Engineer: What surface does the binder cover on this target, a molybdenum cofactor biosynthesis protein?
Target sequence: MNAQTMPHSGRIILPLLDNNGAPMPHDALVRSLADTFGGVTASPARGAWIARDGRTDDEPVVVYAISSDQPPHRLLCAAAWVLSATLQDAVFVEIDGAATILHR
Starting binder: ESLVDELLEEFEDLLDFFFQRDKNDELFKAMSSEEKKRAVILVVRILYKLFAEEAKGDEEDRRKLKKIAESYLRKISPDYKDDPDFFLAALEQ

The predicted pose of the binder on its target:
């Protein structure tokens, strides 16, 4: 009554820019994730990542934080969906504290 | 969690959840029909491979997961007016 509990949380992390230096569709991502899960917080951050060839990627990112009362595995679907629609090689997704990296 | 029945139920729920999505979703709106087709196939393939890895060496569970993925890919192929066999072959990649 004085609080609404959202039992599951997730984070999806995406680069600010695509591999060609063009803006990723972050406005559409915000709307899509908010429509799907009832809300999303998008925060700028700096990400460092070790590429499969051992090179360190260091770039500005956007962290999409999601609180949800839906089954938590649906965040995996959302991450796969985001990865597939944005043509990224990989996407970081965290679900209830456990991280997964989805690769194309 | 790796319980067999739970694994299959989660996979079915994910595919159902994905296929119930409004094609007018903001993320997909700007995509061409060809881009949407490739994205849909890729989503199914990614989820299938993740769940197949969770099944480990259980061939019966892997077979069931593959059948589920194939059924969903056959279901969506008319939306893109494309050969179901093309969609199914992409799963093997």

Analyst: Mostly two target helices, one carrying Ser32 and Thr36, the other running from His73 through Trp81 to Ala85, plus a strand at Leu102. Every structure and outcome here is computed, not measured.

Engineer: What happens with R21N, L42Q and Y72F in the binder?

Analyst: Predicted binding is much weaker. Binder Arg21 starts out hydrogen-bonded to target Thr36 and against Trp81, Leu42 lies on target Ser84 and Arg104, and Tyr72 makes no lasting contact. The mutant cannot be placed reliably, so the cause is unclear.

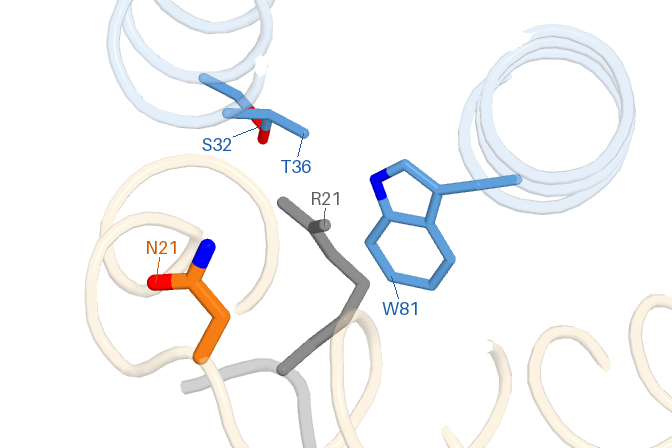
R21N near target Ser32, Thr36 and Trp81, with the old side chain gray, the new one orange and target residues blue. Dashes in these pictures mark polar contacts in a single prediction; some don't hold up in repeat predictions, and the text doesn't count them.

Engineer: And E10H, E26R and I46M?

Analyst: The calculation strongly disfavors them. Originally, binder Glu10 meets target His73, Glu26 meets target Ala28 and Arg31, and Ile46 meets target Ala80, Leu83 and Leu102. An arginine might repel Arg31, but the mutant's position is too uncertain to tell.

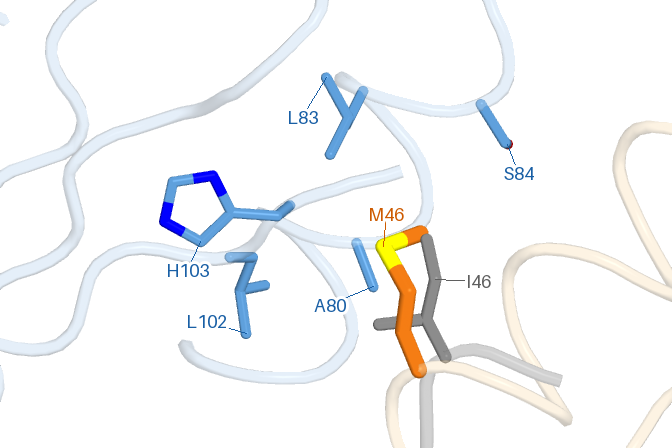
I46M near target Ala80, Leu83 and Leu102.

Engineer: What about N24K, L42Q and L73F?

Analyst: They give a predicted gain and become the running best. Binder Gln42 keeps leucine's contacts, and its amide adds a hydrogen bond to target Ser84, though Ile46 leaves target Ala80. Binder positions 24 and 73 stay off the target. The bond may help, but no substitution is isolated.

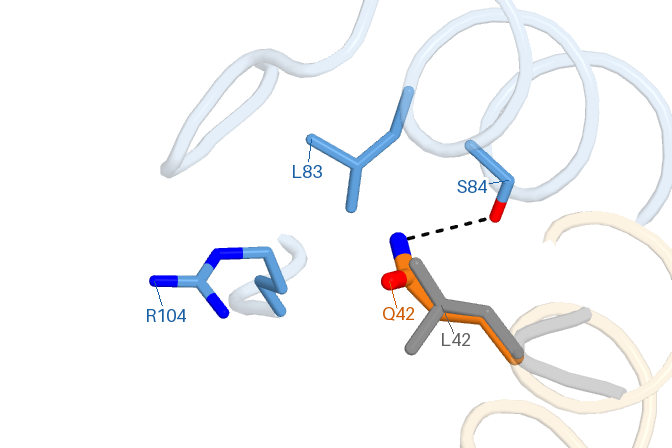
L42Q near target Ser84 and Arg104.

Engineer: How do L14A and L27I fare on that background?

Analyst: The modelled interaction gets stronger, and both are kept. Binder Ala14 only grazes the target where leucine rested on His73 and Arg74. Ile27 holds target Ala28 and Leu29 but gives up Ser32 and Ala85. Meanwhile, binder Asp13, Phe17 and Ile46 gain packing on target His73, Phe37 and Ala80, respectively, perhaps because less bulk lets the helices settle.

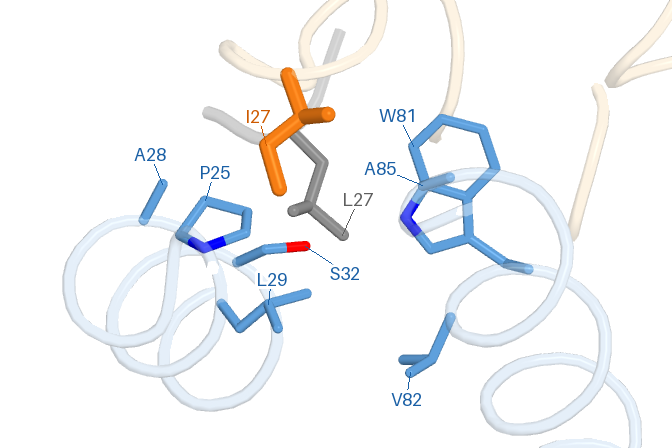
L27I near target Ala28, Leu29, Ser32 and Ala85.

Engineer: What does F51L do alone?

Analyst: It brings a large predicted loss. Either side chain merely brushes target His73, yet binder Asp13 loses its hydrogen bond and packing there, and Phe17 leaves target Phe37. The ring may support the binder's first helix.

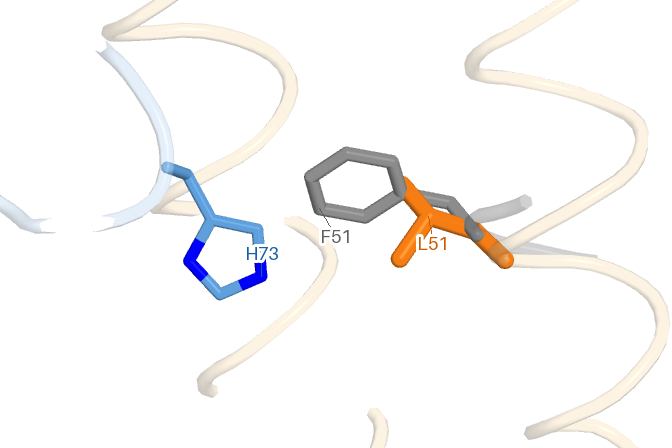
F51L near target His73.

Engineer: And D13Q, D25F and F28Y?

Analyst: Predicted binding falls steeply. In the running best, binder Asp13 bonds to target His73 and Arg74, Asp25 hydrogen-bonds to target Ser32, and Asp25 and Phe28 both touch target Trp81. Removing the acids could matter, but no dependable complex emerges to show it.

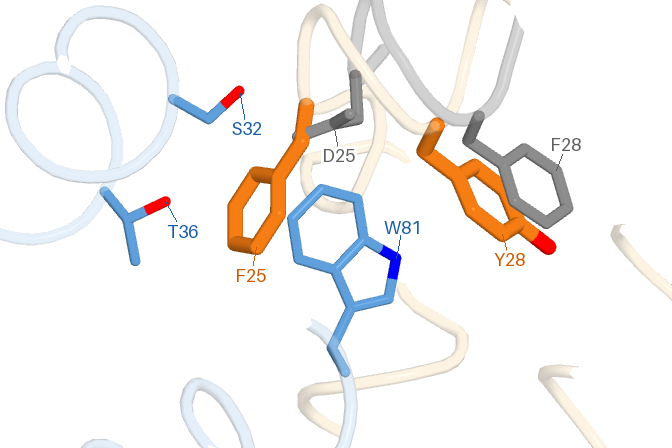
D25F and F28Y near target Ser32, Thr36 and Trp81.

Engineer: What about D22V?

Analyst: It is favored by the calculation and joins the running best. Neither residue touches the target steadily. Neighboring Arg21 gains a salt bridge to target Asp35, while binder Asp25 and Ile46 lose packing on target Trp81 and Leu102, respectively. Removing a nearby negative charge may free the arginine.

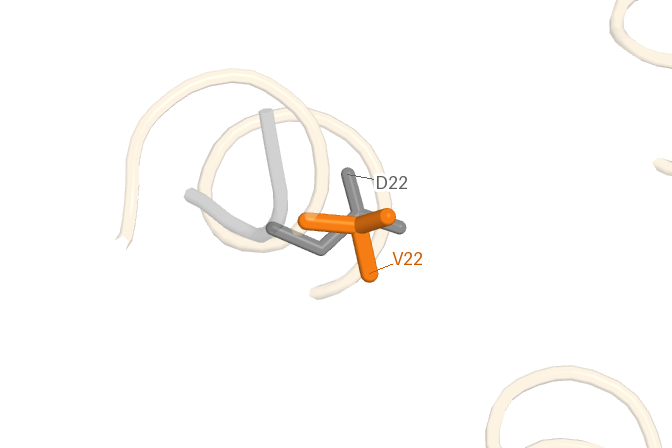
D22V, with no target residue close enough to draw.

Engineer: How about E10L, E26T and A39N?

Analyst: Predicted binding is essentially unchanged, so the running best stands. Binder Leu10 adds a backbone hydrogen bond to target His73, and Asn39 bonds to target Ser84 and the Ala85 backbone. However, Thr26 loses glutamate's salt bridge to target Arg31, and Arg21 loses its own to Asp35. These changes may cancel.

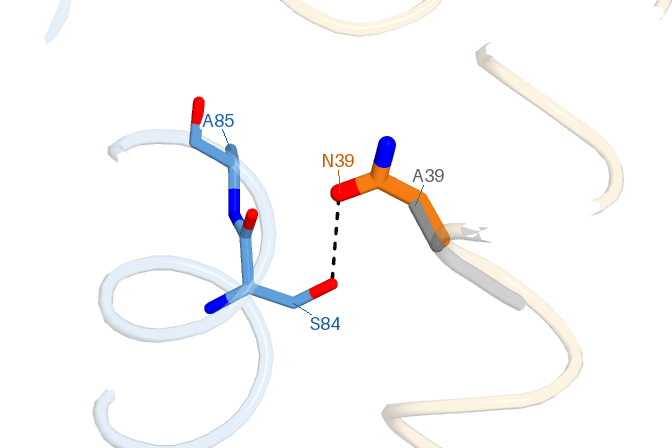
A39N near target Ser84 and Ala85.

Engineer: And D13L, L47F and L50A?

Analyst: The modelled interaction gets far weaker. Binder Leu13 cannot make aspartate's bonds to target His73 and Arg74, and Ala50 keeps target Leu76 but loses Leu102. Phe47 spreads from target Cys77 onto His73 and Leu76, possibly crowding binder Phe17, which leaves Cys77 and Phe37.

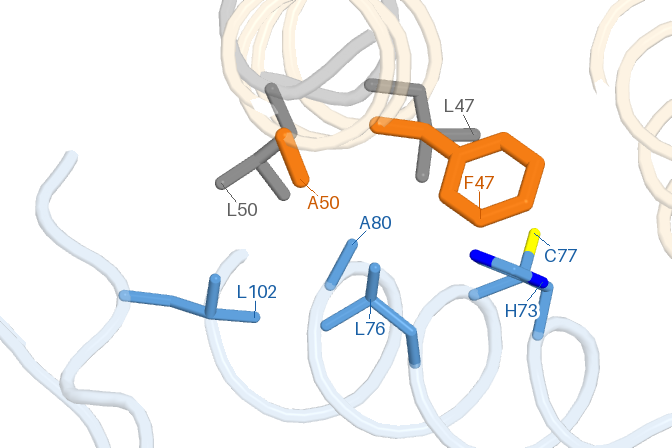
L47F and L50A near target His73, Leu76, Cys77 and Leu102.

Engineer: What comes of A14Y, F17Q and M31W?

Analyst: A large predicted loss. Binder Gln17 hydrogen-bonds to target Arg74 but forfeits the ring's packing across Thr36, Phe37, Arg74 and Cys77. Tyr14 bonds to the Cys77 backbone, and Trp31 extends from target Ala85 to Leu87, while binder Asp13 comes off His73. The new contacts apparently cannot compensate.

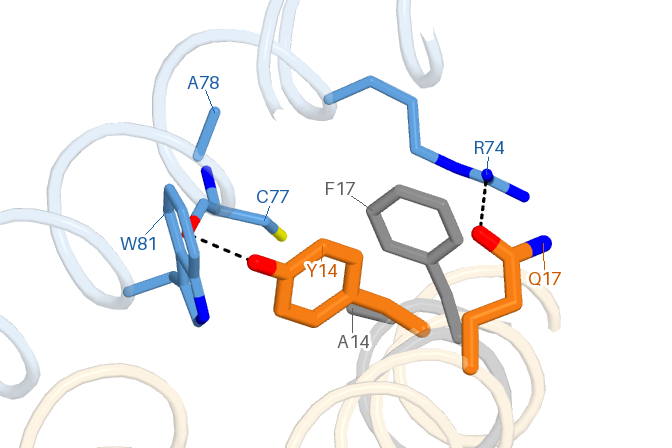
F17Q and A14Y near target Arg74, Cys77 and Trp81, with the old binder laid onto the new pose.

Engineer: What about R21D, Q42L and L50V?

Analyst: The calculation sees little difference, and they are not kept. Binder Asp21 still bonds to target Thr36 but loses the Asp35 salt bridge, Leu42 loses the Ser84 hydrogen bond, and Val50 misses Leu102. New contacts from binder Val22 and Asp25 to target Trp81 may offset this.

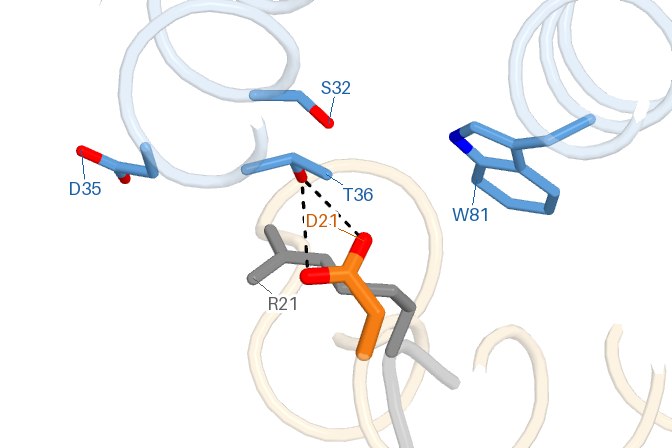
R21D near target Asp35, Thr36 and Trp81.

Engineer: And F18Y, E26Q and F51H?

Analyst: Predicted binding is weaker. Binder Tyr18 keeps target Trp81 but loses Cys77, neutral Gln26 loses target Ala28 and the Arg31 salt bridge, and His51 loses the faint touch on His73. Any of them could contribute.

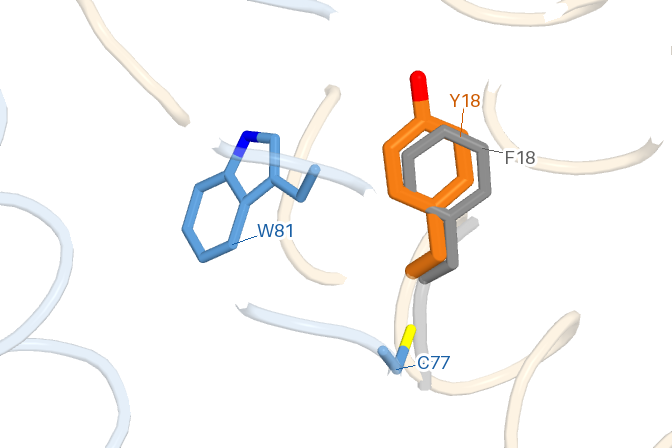
F18Y near target Cys77 and Trp81.

Engineer: How do E10Y and L47Y do?

Analyst: They are heavily disfavored by the calculation. Binder Tyr10 rests on target His73 as glutamate did. Tyr47 retains target Cys77, adding a bond to its backbone and packing on Ala80, but binder Phe18 leaves Cys77. As with phenylalanine, a ring at 47 may crowd its neighbors, though neither is tested alone.

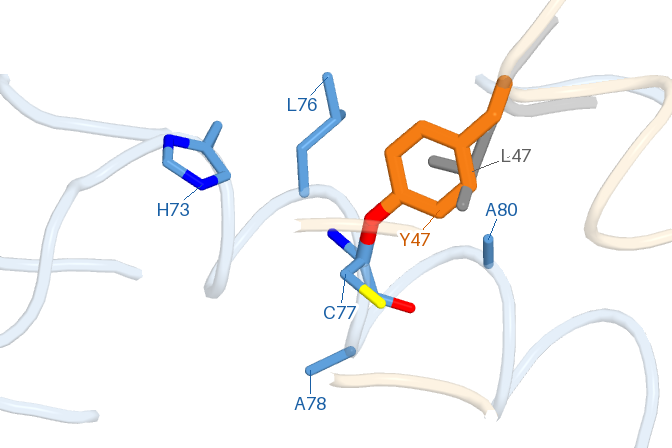
L47Y near target Cys77 and Ala80.

Engineer: What about E1M, I46V and E54R?

Analyst: Predicted binding is stronger, making this the running best. Binder Val46 touches target Leu102 as well as Ala80, despite being smaller. Binder Val22 and Asp25 engage target Trp81, while Met31 leaves Ala85. Positions 1 and 54 make no lasting contact, so a closer fit and altered charge are both possible explanations.

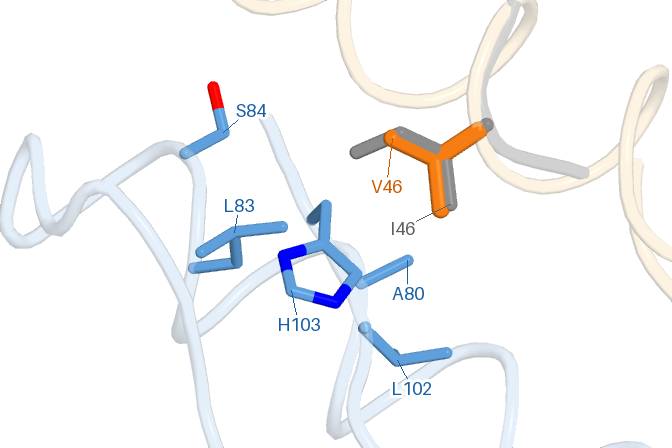
I46V near target Ala80 and Leu102.

Engineer: And A14G, A39R and R45I?

Analyst: The modelled interaction weakens. Binder Gly14 skims the target as alanine did, but glycine can destabilize a helix. Arg39 adds contacts with target Leu87 and the Ser84 backbone, and Ile45 loses a light touch on Arg104. Binder Phe18 leaves Cys77, Val22 leaves Trp81, and Asp25 loses its bond there, which may outweigh the additions.

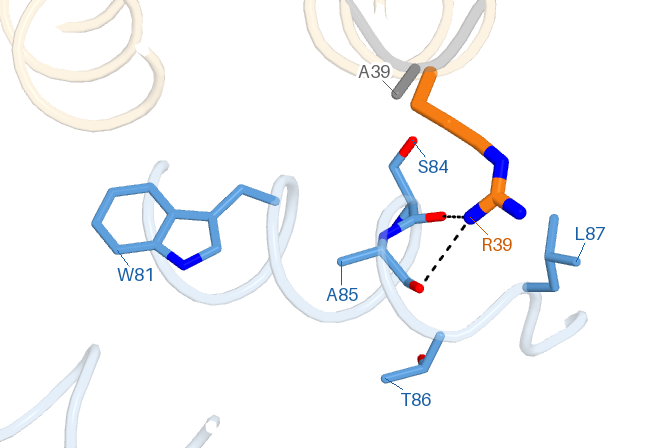
A39R near target Ser84 and Leu87.

Engineer: What does F51L do in this running best?

Analyst: It gives a predicted loss, milder than before. Leucine loses the glancing contact with target His73, while binder Ile27 leaves target Ala85 and Leu50 leaves Leu102. Again the effect seems indirect.

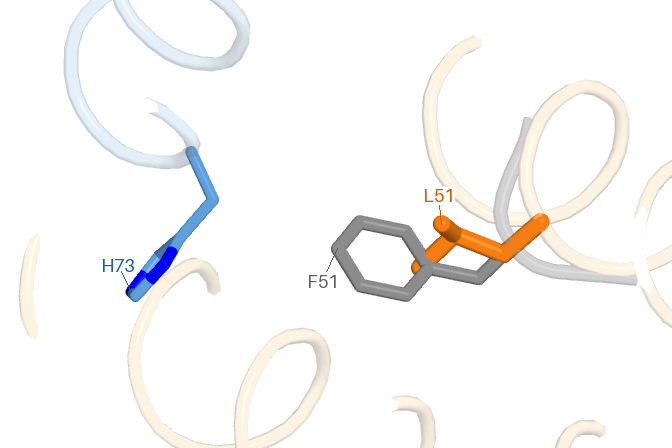
F51L near target His73.

Engineer: Which design comes out best overall?

Analyst: The one carrying E1M, L14A, D22V, N24K, L27I, L42Q, I46V, E54R and L73F, with a confidently modelled interface and much stronger predicted binding than the start.
Final binder: MSLVDELLEEFEDALDFFFQRVKKDEIFKAMSSEEKKRAVIQVVRVLYKLFAERAKGDEEDRRKLKKIAESYFRKISPDYKDDPDFFLAALEQ

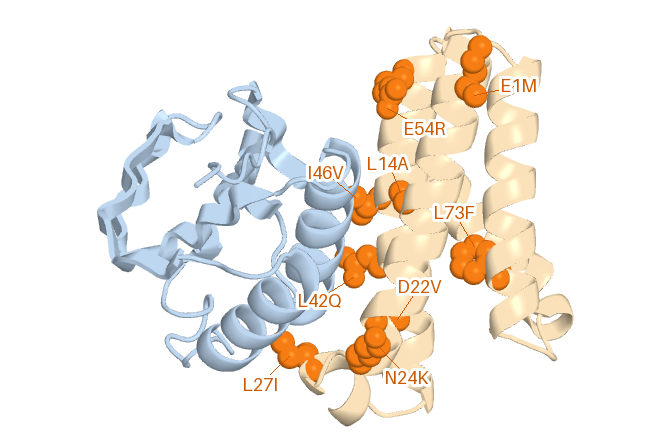
The final complex, with the target pale blue, the binder pale orange and side chains that differ from the start as orange spheres.

Engineer: So what does this target want from a binder?

Analyst: The predictions favor a nonpolar center: binder Phe17, Phe18 and Phe28 over target Phe37, Cys77 and Trp81, with aliphatic Val43, Val46, Leu47 and Leu50 along Leu76, Ala80 and Leu102, and Ile27 by Leu29. Around it, they favor polar partners: binder Asp13 for target His73 and Arg74, Asp25 for Ser32 and Trp81, and Glu26 for Arg31. Binder Arg21 and Gln42 add bonds but appear replaceable.

The clearest single-substitution evidence favors valine over aspartate at binder position 22 and phenylalanine over leucine at 51. More tentatively, since the substitutions come in groups, the predictions favor alanine at 14 and argue against rings at 47, losing the ring at 17 or removing the acid at 13.